# Mutating an antibody Fv against a DUF1499 protein

The starting design was an antibody Fv whose heavy chain (HC) and light chain (LC) faced a DUF1499 domain-containing protein from Bacillaceae. All structures and binding effects here came from prediction, not laboratory tests.

Target sequence: MSIRQFIGQFINNHTETAESHYDERLRTRYYKTSKDKAMHAVESVLSSSGWKIKEAETGRGEVIAEPQKGGQSLLVATIVTVKPYRTAIDISCSSGTSLPSDFGKSKKIVVAIYEKLDKELPYLGTGMADEFV

Starting design: VH: EVQLQESGPSLVKPSQTLSLTCSVTGDSIEDDSISWIRKFPGNKLEYMGYISDEGETDYHPSLKSRISITRDTSKNQYYLQLNSVTTEDTATYYCASEDSRVWGAGTTVTVSS VL: DIVLTQSPATLSVTPGDSVSLSCRASQSVSFFLHWYQQKSHESPRLLIKYAFLRASGIPSRFSGSGSGTDFTLSINSVETEDFGMYFCQQINSKIYTFGGGTKLEIK

Folding the sequences together gives this model.
Amino acid sequence: MSIRQFIGQFINNHTETAESHYDERLRTRYYKTSKDKAMHAVESVLSSSGWKIKEAETGRGEVIAEPQKGGQSLLVATIVTVKPYRTAIDISCSSGTSLPSDFGKSKKIVVAIYEKLDKELPYLGTGMADEFV
Amino acid sequence: EVQLQESGPSLVKPSQTLSLTCSVTGDSIEDDSISWIRKFPGNKLEYMGYISDEGETDYHPSLKSRISITRDTSKNQYYLQLNSVTTEDTATYYCASEDSRVWGAGTTVTVSS
Amino acid sequence: DIVLTQSPATLSVTPGDSVSLSCRASQSVSFFLHWYQQKSHESPRLLIKYAFLRASGIPSRFSGSGSGTDFTLSINSVETEDFGMYFCQQINSKIYTFGGGTKLEIK
């Protein structure tokens, strides 16, 4: 990780998970479930966590949510089944602040949603370089 | 992986019906929604409408009286029909997958006498 | 109908420069704005969805920001393959609309 990448993380107003994210907590998480069950769990977790579902698009595997209360933010969960009962969930969140940084707010949101998902779905791990988990 | 390709006539006379085909290869089209978009001379893009994975259509209101979008799932093909064309319908026509967000290469249609 | 105004119309830069492209909506579209790239003789490619989220396979030098009416596409260290047209699209209303585009060209 370069110094530029490290500093950039602290001046961003959004968080995106990824397969090879440098922060282990923000790596794409995999679950032993179907796409439909994963989308339902995401909707349920978001609704119980202060988010209202704006759209749930099964074809794109996207669940889009806005805060029930407070400022303008958007959360997008992306659900992709890679094999039967092997479903990846990515979570991205942008805060509505006009500042170049949200001081880690979107990151805390994403990690908290993943932690709840891990309890609702059969968690398999991150970085599906398979043999390491 | 999904690939889309548009086909149809390159020249249509005014007052005629423009008919285009979007051929989809890759995964099954029964789970996909297809949109039609056109690009006018001068780079202006216009969303024309779509057909859902369940066969429901939604059209741009300015085209609603003369557009039809249909599909044949057995052929993995989607169809655009635009009635009563004028020279203002001259454009490059694209189909696009809503699920994969991939666009076809486009086909240029000139409406001229 | 929601009008999207892109500026500048043309942006001339040298590879390695960092640039920002603007898209402004006539009324709020929340986060429901996409960015597309169209290179010469190619079909449009989705770059950024929902104002901030990179589409699959898009390099990290592309980023999006904004919400409501004011949106920015940023390209950090432009590469030679980045030259072409850039369009914003709003999907907040049922009548989707596009901006007029910004041409990114070599200086």

Numbering runs sequentially along each chain. LC Tyr50, Phe52 and Leu53, in CDR-L2, lay across target strands bearing Ile64, Leu74, Val76 and Ser92, with Phe31 and Phe32 of CDR-L1 alongside. LC Lys49 and Arg54 formed salt bridges with target Glu62 and Glu16, respectively, while CDR-H3 met the target's Gly59–Arg60 loop.

1. The first mutant changed HC Asp99 to Gln and HC Arg101 to Gln. Asp99 had touched target Gly59, and Arg101 had rested against the like-charged target Arg60. As for binding, the mutant ended up predicted to do better, and both mutations were kept. The glutamines preserved those contacts, and LC Tyr50 gained a hydrogen bond to target Arg60. Relief of charge repulsion plausibly helped, though neither mutation was tested alone.

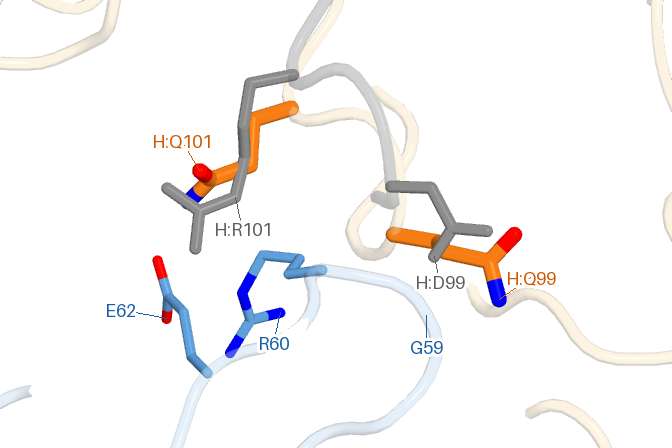
HC Asp99 to Gln and Arg101 to Gln near target Gly59, Arg60 and Glu62, with old side chains gray, new ones orange and target residues blue. The close-ups each come from a single predicted structure, whose polar contacts are dashed; only those that persist from model to model count as bonds in the text.

2. Next came LC Phe31 to Tyr and LC Tyr96 to Pro. Phe31 now lay against target Gln72–Leu74 and Ser94–Gly96, while Tyr96 had no steady contact. Once these were introduced, the Fv became a much weaker predicted binder and could not be placed reliably. Proline may have distorted CDR-L3, or the added hydroxyl may have been unwelcome.

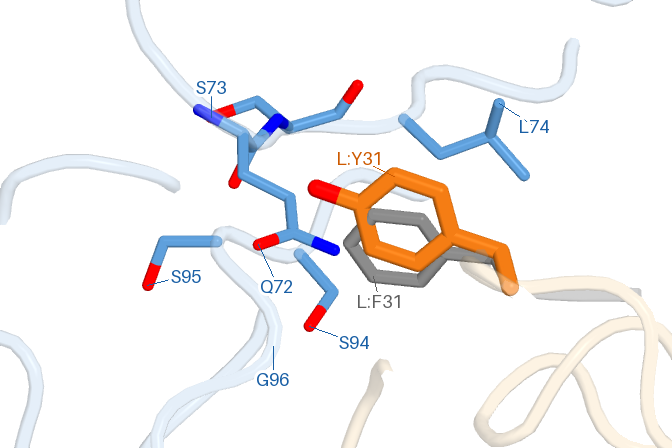
LC Phe31 to Tyr, overlaid on the earlier pose, with target Gln72–Leu74 and Ser94–Gly96.

3. LC Phe31 to Tyr was then paired with LC Phe32 to Asn, replacing a ring that touched target Lys54. Compared with the best design so far, this produced far looser predicted binding, with no dependable placement. The small, polar asparagine probably covered the lysine's aliphatic stem poorly, although Tyr31 may also have contributed.

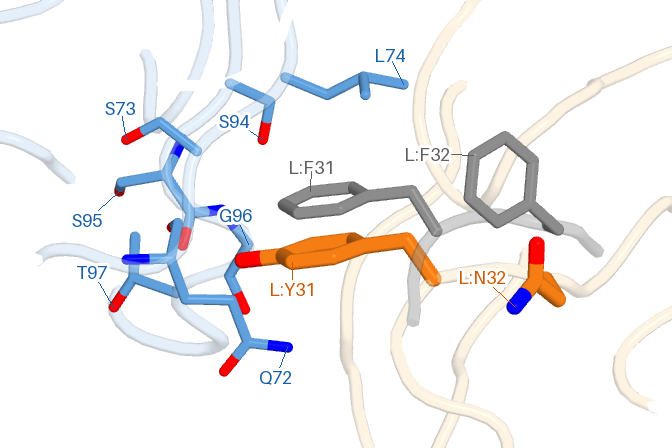
LC Phe31 to Tyr and Phe32 to Asn, overlaid on the earlier pose, with target Gln72–Leu74 and Ser94–Thr97.

4. This mutant combined LC Phe31 to Tyr with HC Gln99 to Arg, beside target Gly59. Against the best design so far, it lost heavily on predicted affinity, and its position was uncertain. Arginine might have restored repulsion near target Arg60, but its effect could not be separated from the tyrosine's.

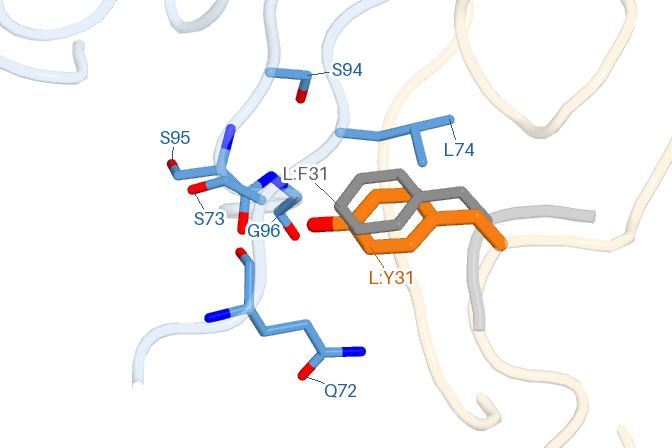
LC Phe31 to Tyr, superposed on the earlier pose, beside target Gln72–Leu74 and Ser94–Gly96.

5. The next mutations were LC Phe32 to Tyr and LC Arg54 to Lys. Phe32 had touched target Lys54, and Arg54 had held target Glu16 through a salt bridge and a backbone hydrogen bond. Under these changes, the modelled interface became stronger, and both were carried forward. LC Lys54 preserved the links to Glu16. Tyr32 kept the ring contact, reached target Leu74 and hydrogen-bonded to target Glu66, making it the likelier, though unproven, source of the gain.

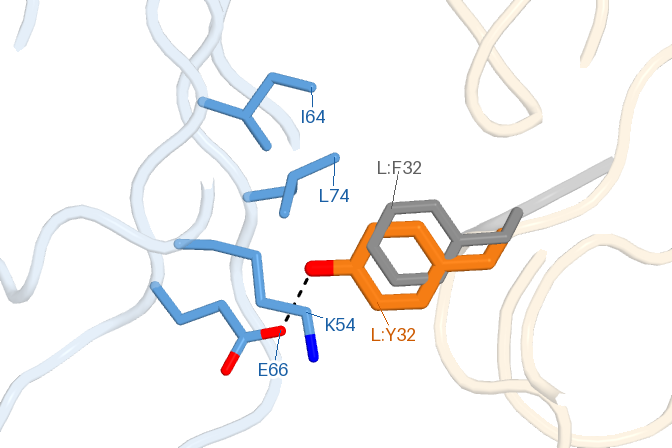
LC Phe32 to Tyr among target Lys54, Ile64, Glu66 and Leu74.

6. LC Tyr50 to Arg came with LC Phe52 to Tyr. Tyr50 had hydrogen-bonded to target Arg60 and Glu62 while covering Ile64, Leu74 and Val76; Phe52 had contacted target His14, Leu74 and Ser92–Ser94. Here the mutations sharply lowered predicted binding, leaving no trustworthy arrangement. A charge over that hydrophobic patch was probably costly, and the hydroxyl's effect remained unknown.

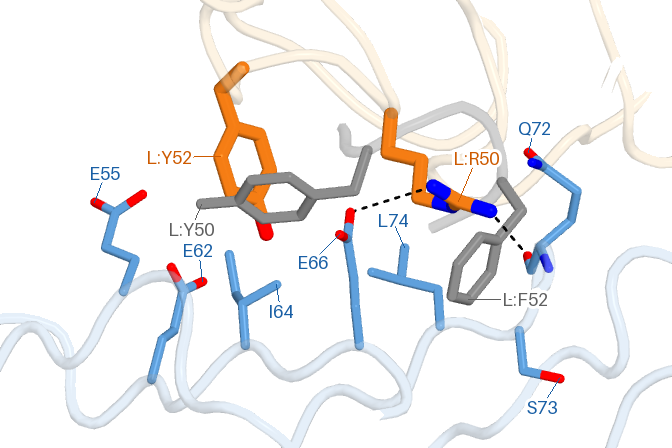
LC Tyr50 to Arg and Phe52 to Tyr, with target Glu55, Glu62, Ile64, Glu66 and Gln72–Leu74.

7. This mutant carried LC Leu53 to Phe and LC Lys54 to Arg. Both old residues had contacted target Glu16, and Leu53 also touched target Val76. As for this pair, the Fv ended up predicted to bind far worse, without a settled position. Since earlier designs had accommodated Arg54, the bulkier ring was the main suspect.

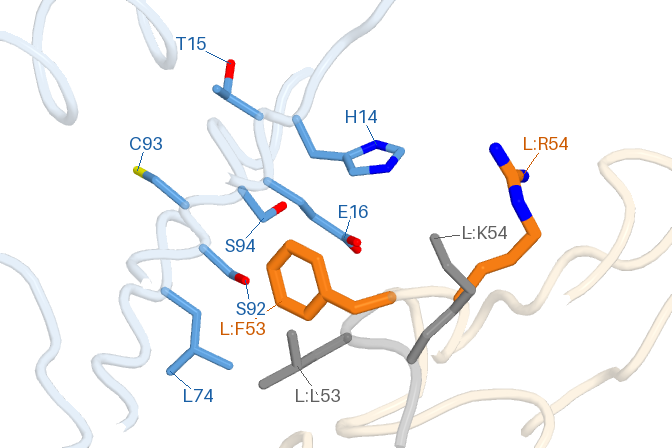
LC Leu53 to Phe and Lys54 to Arg, with target His14–Glu16, Leu74 and Ser92–Ser94.

8. LC Tyr32 to Thr and LC Leu53 to Met altered the residues meeting target Lys54, Glu66 and Leu74, and target Glu16 and Val76, respectively. Once both were introduced, the Fv became a much weaker predicted binder whose placement was unclear. Threonine was probably too short to replace tyrosine, and flexible methionine may have fitted less snugly than leucine.

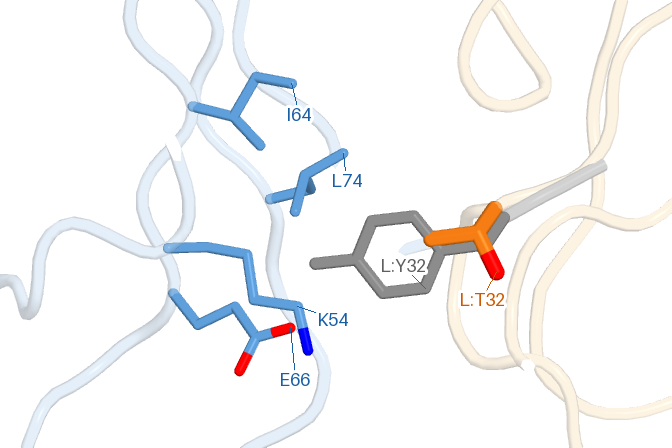
LC Tyr32 to Thr, overlaid on the earlier pose, with target Lys54, Ile64, Glu66 and Leu74.

9. HC Gln101 to Glu, against target Arg60, accompanied LC Tyr50 to Leu, over the target's hydrophobic patch. Compared with the best design so far, these produced far looser predicted binding and no reliable model of the complex. Glutamate might have complemented the arginine, but leucine could not make tyrosine's side-chain hydrogen bonds, perhaps the greater effect.

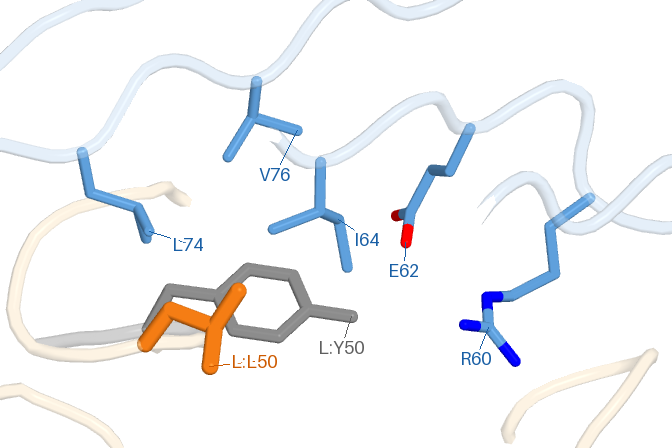
LC Tyr50 to Leu, superposed on the earlier pose, with target Arg60, Glu62, Ile64, Leu74 and Val76.

10. LC Tyr50 to His and LC Leu53 to Val changed two residues that touched target Val76. Against the best design so far, this mutant lost badly on predicted affinity. His50 kept target Glu62, Ile64 and Val76 but lost Arg60 and Leu74, while Val53 traded target Glu16 for Ser92. The smaller side chains apparently covered the site less well.

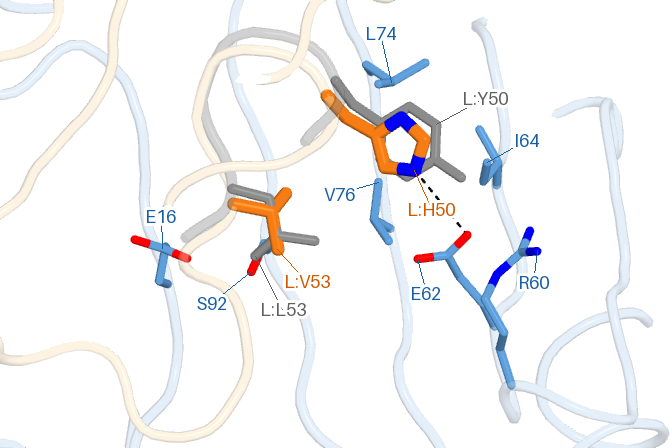
LC Tyr50 to His and Leu53 to Val, with target Glu16, Arg60, Glu62, Ile64, Leu74, Val76 and Ser92.

11. Next were HC Gln99 to Asn, beside target Gly59, and LC Tyr32 to Asn, facing target Lys54, Glu66 and Leu74. Under these mutations, the modelled interface became much weaker. Asn99 still touched Gly59, but Asn32 only grazed Lys54, and HC Glu98 lost a backbone hydrogen bond to target Arg60. The missing ring was again a likely cause.

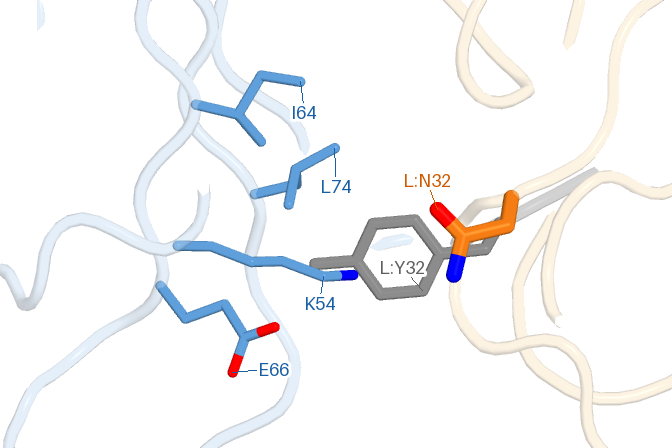
LC Tyr32 to Asn near target Lys54, Ile64, Glu66 and Leu74.

12. LC Phe31 to Tyr, against the target's Gln72 and Gly96 loops, was combined with LC Leu53 to Ala, against target Glu16 and Val76. Here the pair greatly lowered predicted binding. Tyr31 hydrogen-bonded to target Ser94 and the backbone of Gln72 and Gly96, but Ala53 scarcely reached the target, and HC Glu98 and LC Tyr32 each lost contacts. The new bonds presumably could not offset the lost packing.

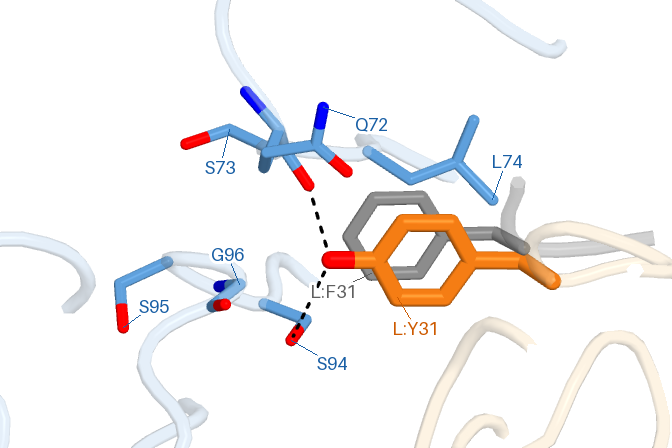
LC Phe31 to Tyr beside target Gln72–Leu74 and Ser94–Gly96.

13. HC Glu98 to Tyr came with LC Phe31 to Ser. Glu98 had formed a salt bridge with target Arg60 while lying near the like-charged target Glu55, and Phe31 had spanned two target loops. As for this mutant, it ended up predicted to bind much worse. Tyr98 hydrogen-bonded to Glu55 and touched target Glu57 and Arg60, while Ser31 merely brushed target Leu74. Losing the salt bridge and the ring probably outweighed any relief of repulsion.

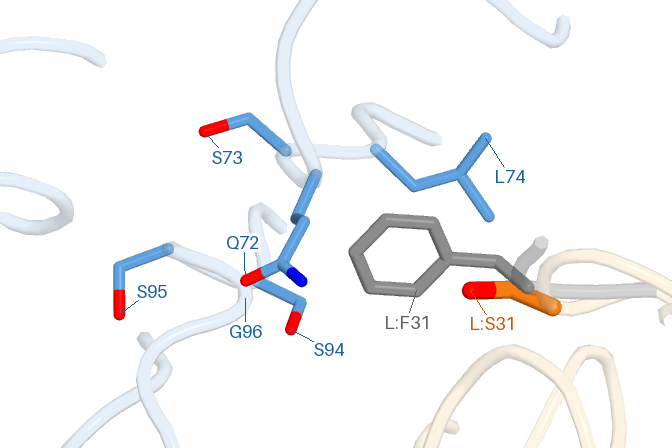
LC Phe31 to Ser beside target Gln72–Leu74 and Ser94–Gly96.

14. HC Glu98 to Asp shortened the partner of target Arg60, and LC Leu53 to Tyr enlarged the residue against target Glu16 and Val76. Once these were introduced, the Fv became a far weaker predicted binder, with no convincing placement. Aspartate may have fallen short, or tyrosine may have crowded its neighbors.

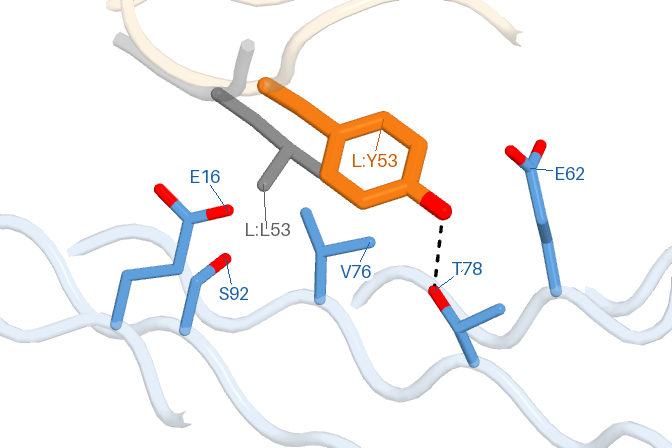
LC Leu53 to Tyr, with target Glu16, Glu62, Val76, Thr78 and Ser92.

The best design overall was mutant 5, carrying HC Gln99 and Gln101 with LC Tyr32 and Lys54. It was predicted to bind far better than the starting design, through a confidently modelled interface.

Final design: VH: EVQLQESGPSLVKPSQTLSLTCSVTGDSIEDDSISWIRKFPGNKLEYMGYISDEGETDYHPSLKSRISITRDTSKNQYYLQLNSVTTEDTATYYCASEQSQVWGAGTTVTVSS VL: DIVLTQSPATLSVTPGDSVSLSCRASQSVSFYLHWYQQKSHESPRLLIKYAFLKASGIPSRFSGSGSGTDFTLSINSVETEDFGMYFCQQINSKIYTFGGGTKLEIK

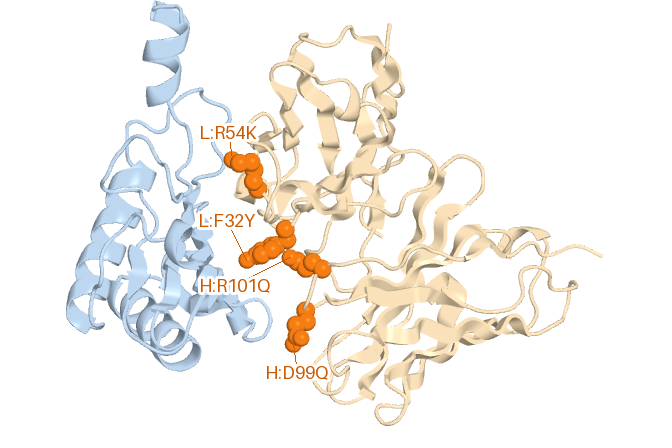
The final complex, with the target pale blue, the binder pale orange and side chains differing from the start as orange spheres.

The predictions favored aromatic cover for the target's hydrophobic strands, with hydrogen bonds at the edges. LC Tyr50 covered target Ile64, Leu74 and Val76 while reaching Arg60 and Glu62, and LC Tyr32 bridged target Lys54, Leu74 and Glu66. Phenylalanine at LC 31 and 52 and leucine at LC 53 completed the packing. Around this core, the favored design paired LC Lys49 with target Glu62, LC Lys54 with target Glu16, and HC Glu98 with target Arg60, keeping neutral glutamines at HC 99 and 101.

Because mutations always came in pairs, the cautions are inferences. The predictions argued against positive charge near target Arg60, small side chains at LC 31 or 32, replacing LC Tyr50, and either shrinking or enlarging LC Leu53. Tyrosine at LC 31 appeared only in mutants predicted to bind much worse, even when it added hydrogen bonds.